Substitutions in a nanobody against a Hemiselmis stress-response A/B barrel domain-containing protein

Target sequence: MPVKHIVLFKFKADAGDDKISAVKDGLLALKPSLPGILDMSFGATFMHDRAQGYTHALVVDLKDKDALTEYAGNADHVAVITNHIKPNLDAPPLAMDYEF

Starting nanobody (VHH) sequence: QVQLQESGGGLVQAGGSLRLSCKASGIIFSLYTMTWYRQAPGKERELVALITFRGSTKTVDSVKGRFTISRDNVQNTVYLEMNNLKPEDTAVYYCNADKLGLWVDYWGQGTQVTVSS

A model of the two together, with the target as the first chain:
Amino acid sequence: MPVKHIVLFKFKADAGDDKISAVKDGLLALKPSLPGILDMSFGATFMHDRAQGYTHALVVDLKDKDALTEYAGNADHVAVITNHIKPNLDAPPLAMDYEF
Amino acid sequence: QVQLQESGGGLVQAGGSLRLSCKASGIIFSLYTMTWYRQAPGKERELVALITFRGSTKTVDSVKGRFTISRDNVQNTVYLEMNNLKPEDTAVYYCNADKLGLWVDYWGQGTQVTVSS
């Protein structure tokens, strides 16, 4: 069963557009190298009132739960987290996963 | 109590080799991503290489082909094999342990690597 992996980020207010672009580019670059990724999107919320301080979302469609595990343990993915995401976060991300 | 203990640093001539070790205690080692960082005087700490809980590895371009990261989940140890060392590799090397999603990571005290020209 395909999996939807959803991550909400609280980026620091002073995280510049260059920093956020590096996150987006790094995450989207994973798709060609991980064939279990069916689709990816990353973007800023345009509705702030109900966002509870989250600023951006990542949505990843994965082939199955095994593909999610390969994504999580992929070194290029972890390098994007370490180099680009973590330094710019105000708080830990919120993550949810479901089958569809 | 979590402890990360680096070893294997020292003084080496350019073109030489060193093997760094980092032994972990107080964690379920096989569940952690292990990362080597380095910091040269007056510079920011930089990622050198990482190995995930799945055994997937990444090294930075400046050391690619020269440095190899590996892990031994029985000995709870991560290694950095450094070959063809250059003076610009001179730094304190730090071991880091991180379990994805916990957002709490652990650091060793560091080991000095000095490469003479």
């Amino acid at each position: 069963m395909p999996v939807k992996h959803i991550v909400l980020f609280k980026f620091k207010a002073d995280a510049g557009d260059d920093k956020i672009s590096a996150v987006k580019d790094g995450l989207l670059a994973l798709k060609p190298s991980l064939p279990g990724i069916l689709d990816m999107s990353f973007g800023a919320t345009f509705m702030h009132d109900r966002a509870q301080g989250y600023t951006h979302a990542l949505v990843v469609d994965l082939k199955d739960k095994d593909a999610l595990t390969e994504y999580a343990g992929n070194a290029d993915h972890v390098a994007v987290i370490t180099n680009h995401i973590k330094p710019n976060l105000d708080a830990p991300p919120l993550a949810m996963d479901y089958e569809f | 109590q979590v402890q990360l203990q680096e070893s294997g640093g020292g003084l080496v001539q350019a073109g030489g080799s060193l093997r760094l070790s980092c032994k972990a205690s107080g964690i379920i080692f096989s569940l952690y991503t292990m990362t080597w960082y380095r910091q040269a005087p007056g510079k920011e700490r930089e990622l050198v290489a990482l190995i995930t809980f799945r055994g997937s590895t990444k090294t930075v371009d400046s050391v690619k082909g020269r440095f190899t990261i590996s892990r031994d989940n029985v000995q709870n140890t991560v290694y950095l094999e450094m070959n063809n060392l250059k003076p610009e590799d001179t730094a304190v090397y730090y071991c880091n342990a991180d379990k994805l999603g916990l957002w709490v990571d652990y650091w060793g005290q560091g080991t000095q690597v000095t490469v003479s020209s």

The site on the Hemiselmis barrel protein was a mostly helical surface from Thr69 to Lys86, extended by loop residues Leu89, Pro92 and Pro93. The starting binder's CDR2 covered the target from Thr69 to Ala79, its framework residue Leu47 met target Thr82, and its CDR3 reached target Ile81, Lys86 and the loop. Residues are numbered sequentially along each chain, rather than by an antibody scheme.

All structures and effects came from comparing computed models of the complex, and none was measured. Each round altered the binder and was judged against the baseline, the best design up to that point.

Round 1 checked p.Leu50Phe in silico, and it looked like a downgrade. Binder Leu50, in CDR2, rested against target Ala75, Val78 and Ala79. Phenylalanine kept these partners, but binder Ser56 lost its contact with target Asn74 and its hydrogen bond to the Ala75 backbone. The larger ring may have nudged the neighbouring part of CDR2 out of place.

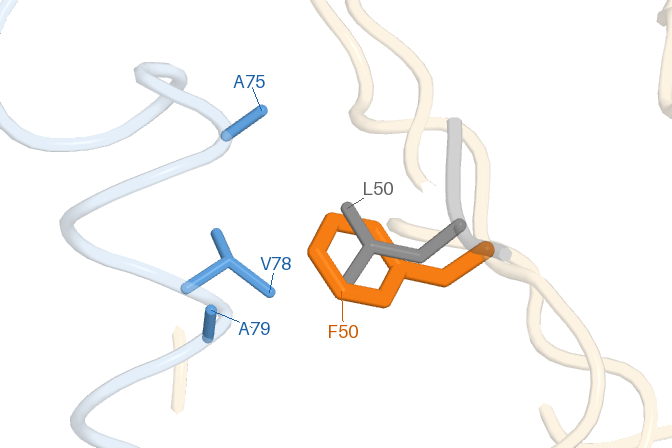
The p.Leu50Phe site, with the old side chain in gray, the new one in orange, and target Ala75, Val78 and Ala79 in blue. Throughout, dashed lines are the polar contacts of just the one model drawn; some don't hold up in repeat predictions, and the text doesn't count them.

In round 2, the p.Phe53Ile variant was expected to bind far more weakly than the baseline. The CDR2 phenylalanine had lain over target Ala72 and Gly73, whereas isoleucine found no lasting contact. Binder Arg54 and Ser56 also lost packing, which new contacts from binder Thr33 and Leu47 did not offset. A flat ring probably covered these small target residues better than a branched chain.

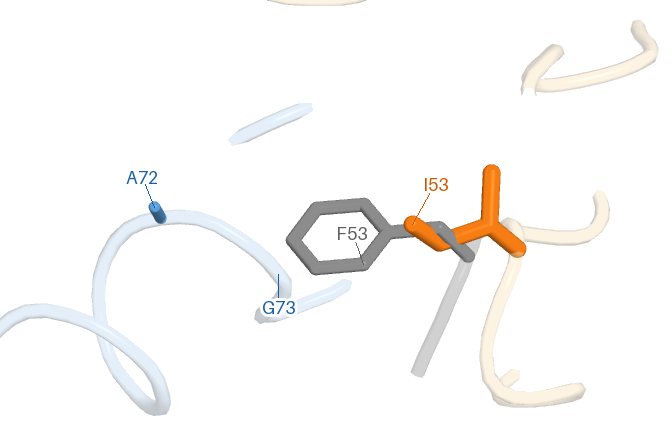
The p.Phe53Ile substitution beside target Ala72 and Gly73.

The predicted consequence of p.Thr52Ser, in round 3, was greatly weakened binding. Serine at this CDR2 position still touched target Gly73 and hydrogen-bonded to its backbone, but no longer reached Ala75 or Val78. Threonine differs from serine only by a methyl group, so that small piece of nonpolar packing appeared to matter considerably.

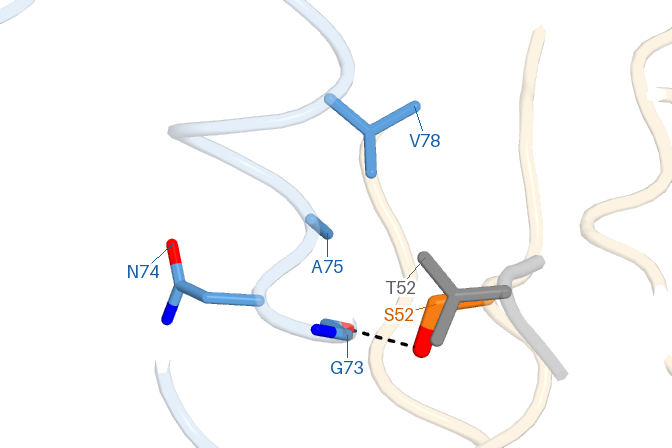
The p.Thr52Ser substitution with target Gly73, Asn74, Ala75 and Val78.

Round 4 modelled p.Arg54Leu, which looked like an upgrade. The CDR2 arginine had contacted target Thr69 and Gly73 and formed a salt bridge with Glu70. Leucine gave up the bridge but nestled against Thr69, Glu70 and Gly73. An exposed salt bridge often gains little over contact with water, so compact packing may have been worth more. This variant became the baseline.

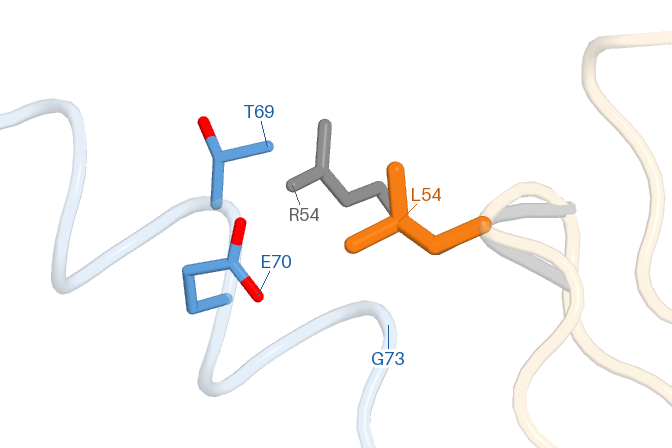
The p.Arg54Leu substitution with target Thr69, Glu70 and Gly73.

In round 5, the p.Leu100Val variant was expected to bind about as tightly as the baseline. Leu100, in CDR3, had leaned on target Ile81, while the shorter valine only grazed target Ala72 and Val78. The Ile81 contact therefore seemed to contribute little by itself. Leucine was retained.

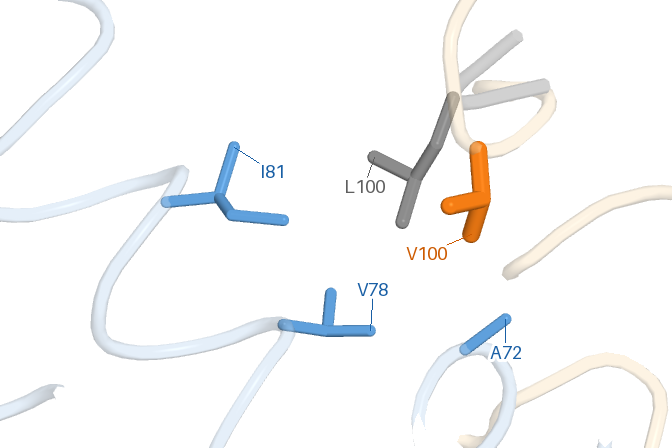
The p.Leu100Val substitution near target Ala72, Val78 and Ile81.

The computed consequence of p.Leu54Trp, in round 6, was much weaker binding. Tryptophan maintained this CDR2 position's contacts with target Thr69 and Gly73 but lost the one with Glu70. Leucine's advantage thus probably depended on its size and shape as well as its hydrophobicity.

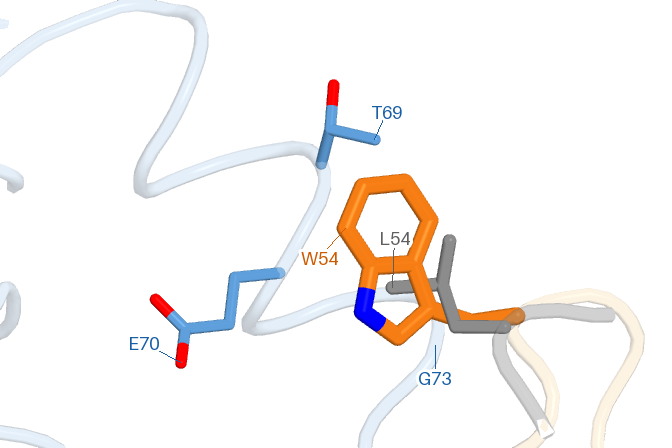
The p.Leu54Trp substitution beside target Thr69, Glu70 and Gly73.

Round 7 examined p.Asp105Lys computationally, and it emerged as a large downgrade. The CDR3 aspartate had only brushed target Lys86, but its replacement put a positive charge close to that lysine. Repulsion was the likely cause, suggesting that charge can matter even where direct contact is marginal.

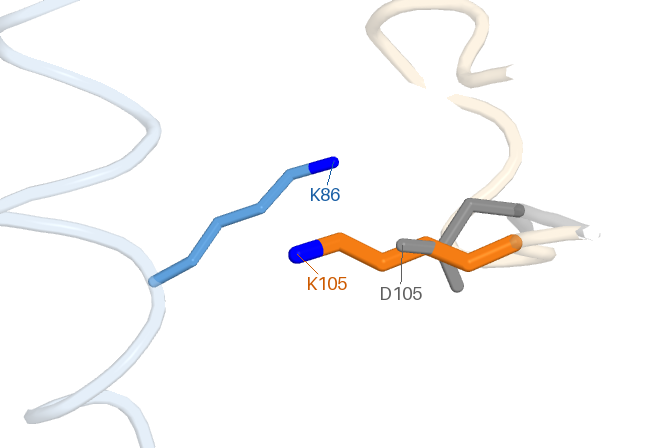
The p.Asp105Lys substitution next to target Lys86.

Round 8 repeated p.Leu50Phe, now on the baseline carrying Leu54, and the variant was again expected to bind more weakly. The ring preserved leucine's contacts with target Ala75, Val78 and Ala79, while binder Ser56 once more lost its hydrogen bond to the Ala75 backbone. The recurrence supported the inference that extra bulk here disturbed CDR2.

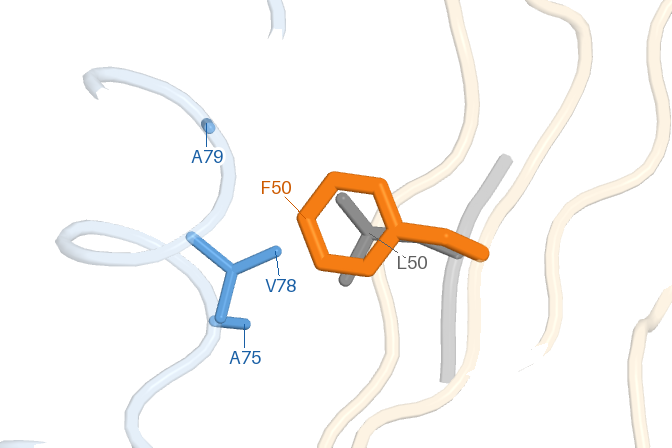
The p.Leu50Phe substitution with target Ala75, Val78 and Ala79.

In round 9, the modelled effect of p.Ser56Ile was sharply weakened binding. The CDR2 serine had sat against target Asn74 and Ala75, hydrogen-bonding to the backbone of the latter. Isoleucine retained only packing with Ala75. Loss of the hydroxyl, added bulk or both could have accounted for the result.

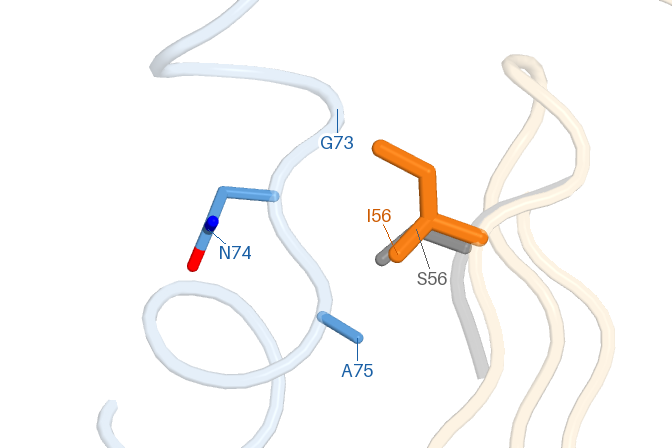
The p.Ser56Ile substitution near target Gly73, Asn74 and Ala75.

Round 10 checked p.Phe53Tyr in silico, and it looked like a major step down. Tyrosine at this CDR2 position still covered target Ala72 and Gly73, and even added a hydrogen bond to the Gly73 backbone. The contacts did not explain the loss, although removing water from the new hydroxyl may have been costly.

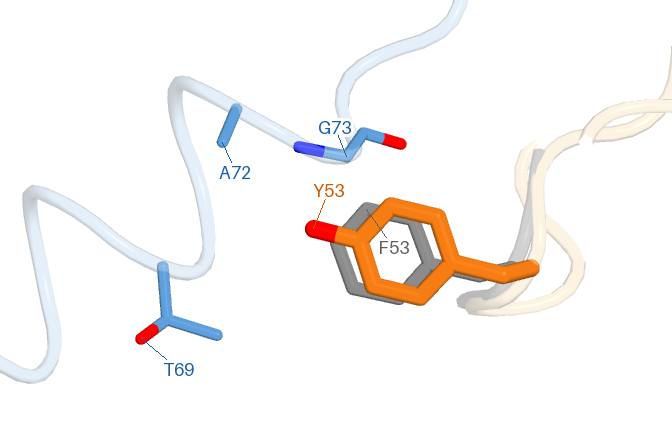
The p.Phe53Tyr substitution with target Thr69, Ala72 and Gly73.

Round 11 combined p.Thr33Trp with p.Ser56Ile, giving a variant expected to bind far more weakly than the baseline. Beforehand, Thr33 in CDR1 had skimmed target Val78, and Ser56 in CDR2 had hydrogen-bonded to target Ala75. The variant could not be placed reliably on the target, so its contacts were unknown. Because p.Ser56Ile had been very unfavorable alone, the part played by tryptophan remained unclear.

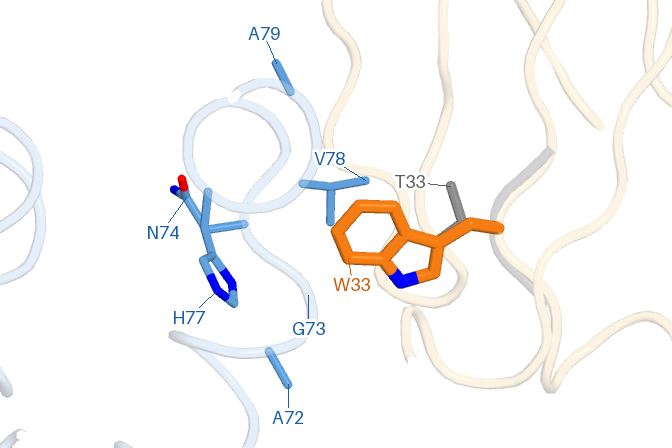
The p.Thr33Trp substitution, with the variant laid onto the earlier design's pose, near target Ala72, Gly73, Asn74, His77, Val78 and Ala79.

The predicted consequence of p.Thr57Ile, in round 12, was essentially preserved binding. Both side chains at this CDR2 position made only glancing contact with target Ala75, which probably left little to gain or lose. The baseline kept threonine.

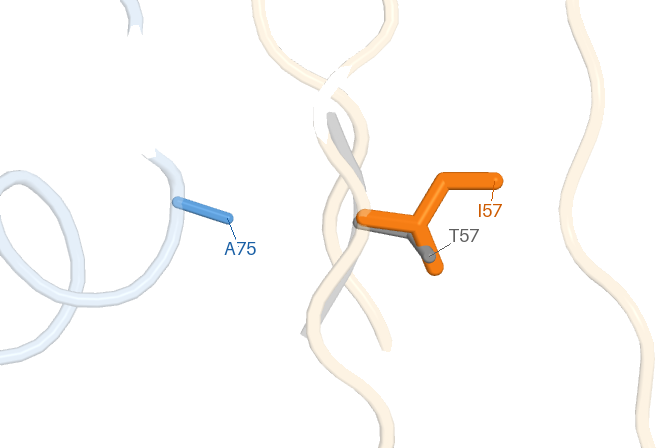
The p.Thr57Ile substitution beside target Ala75.

Round 13 modelled p.Leu50Ala, which appeared to be a downgrade. Where the CDR2 leucine had spanned target Ala75, Val78 and Ala79, alanine scarcely reached Val78. Binder Thr33 gained packing with that valine, but binder Thr52 lost it, and binder Leu100 parted from target Ile81. Taken with the phenylalanine results, this suggested that the patch suited a medium-sized aliphatic side chain.

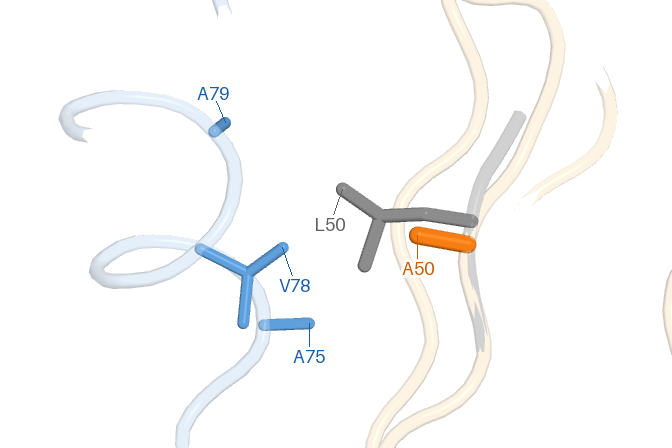
The p.Leu50Ala substitution with target Ala75, Val78 and Ala79.

In round 14, the variant carrying p.Leu54Tyr and p.Ser56Phe was expected to bind much more weakly than the baseline. The original CDR2 residues had engaged target Thr69, Glu70 and Gly73 through Ala75, but no dependable binding arrangement emerged for their replacements. The rings may have crowded the loop, consistent with earlier bulky substitutions at each position, though their effects could not be separated.

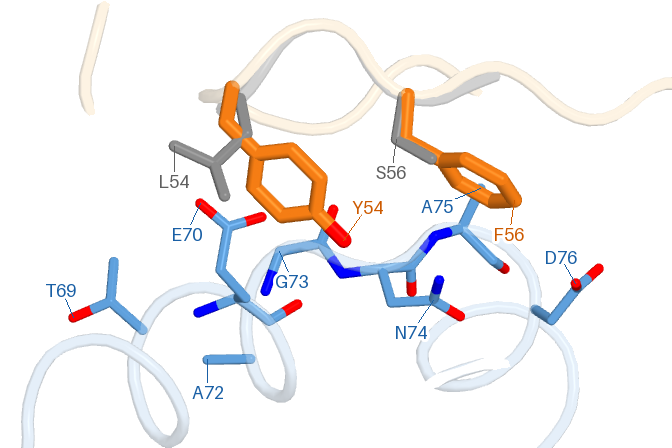
The p.Leu54Tyr and p.Ser56Phe variant laid onto the earlier design's pose, with target Thr69, Glu70 and Ala72 through Asp76.

The computed effect of p.Trp103Phe, in round 15, was roughly unchanged binding. Like the CDR3 tryptophan, phenylalanine lay against target Lys86, Leu89, Pro92 and Pro93, and binder Leu100 additionally reached target Val78. The smaller aromatic ring seemed sufficient for this largely nonpolar patch. Tryptophan stayed in the baseline.

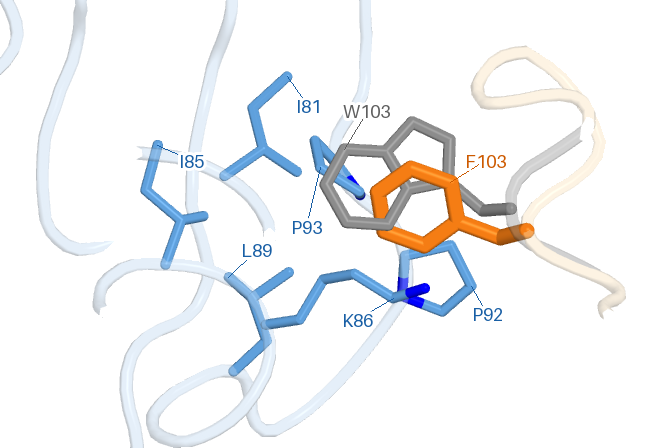
The p.Trp103Phe substitution among target Ile81, Ile85, Lys86, Leu89, Pro92 and Pro93.

Round 16 checked p.Thr33Asn in silico, and it looked like an improvement. In CDR1, asparagine settled against target Val78, which threonine had hardly touched, while binder Leu47 lost contact with target Thr82. The longer reach of asparagine may have filled a gap beside the helix and outweighed that loss. The substitution was carried forward.

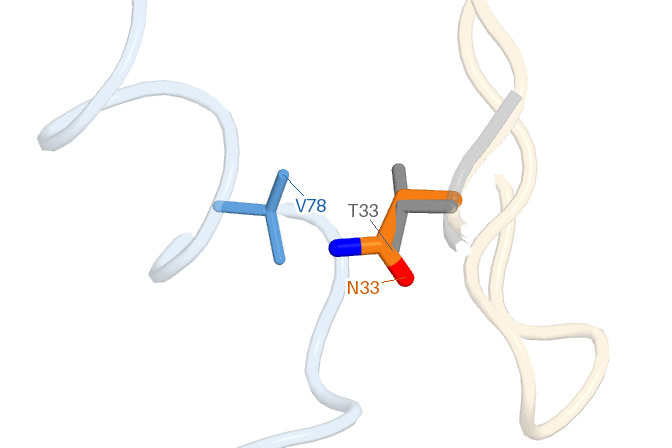
The p.Thr33Asn substitution next to target Val78.

In round 17, the variant carrying p.Gly101Arg and p.Leu102Ile was expected to bind more tightly than the baseline. Neither CDR3 position held a stable contact with the target before or after. Elsewhere, binder Leu100 gained packing with target Val78, and binder Asp98 lost its salt bridge to target Lys86. A change in loop shape was plausible, but the contacts gave no clear explanation, and neither substitution could be credited alone. Both were kept.

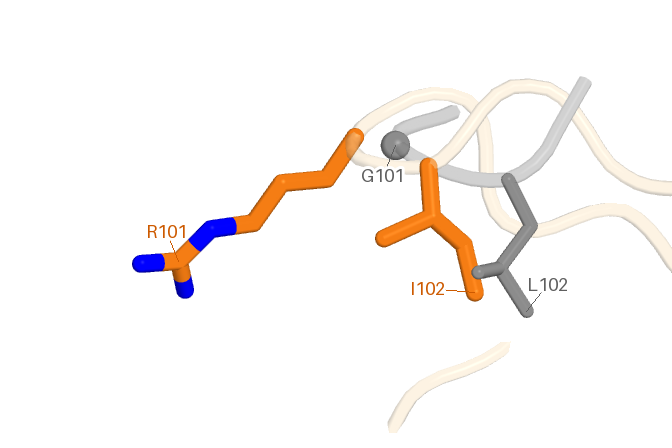
The p.Gly101Arg and p.Leu102Ile substitutions, with no target residue close enough to be drawn.

The best design overall combined p.Thr33Asn, p.Arg54Leu, p.Gly101Arg and p.Leu102Ile. It was predicted to bind far better than the starting nanobody, and its interface was modelled with confidence.

Final nanobody sequence: QVQLQESGGGLVQAGGSLRLSCKASGIIFSLYNMTWYRQAPGKERELVALITFLGSTKTVDSVKGRFTISRDNVQNTVYLEMNNLKPEDTAVYYCNADKLRIWVDYWGQGTQVTVSS

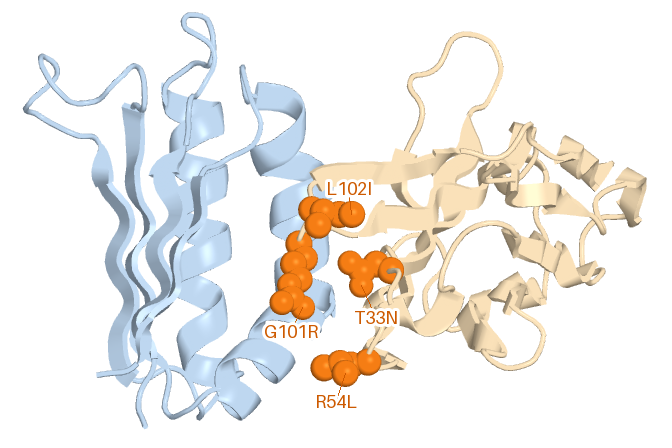
The whole final complex, with the target in pale blue, the binder in pale orange, and side chains that differ from the start as orange spheres.

Overall, the predictions favored a binder whose CDR2 fitted closely over the small residues and accessible backbone around target Gly73 and Ala75. They preferred medium-sized leucines at binder positions 50 and 54, a plain phenyl ring at 53, threonine at 52 for both hydrogen bonding and packing, and a small hydrogen-bonding serine at 56. Binder Asn33 added contact with target Val78. Binder Lys58 paired with target Asp76, although that position was never varied.

In CDR3, the predictions accepted leucine or valine at 100 and tryptophan or phenylalanine at 103, and favored Arg101 with Ile102 as a pair. They preferred aspartate at 105, which formed a salt bridge with target Lys86 in the final model. The binder changes they argued against were enlarging or trimming Leu50, removing the methyl of Thr52, exchanging Phe53 for isoleucine or tyrosine, placing a large ring at 54 or a bulky nonpolar group at 56, and setting a positive charge at 105 beside target Lys86.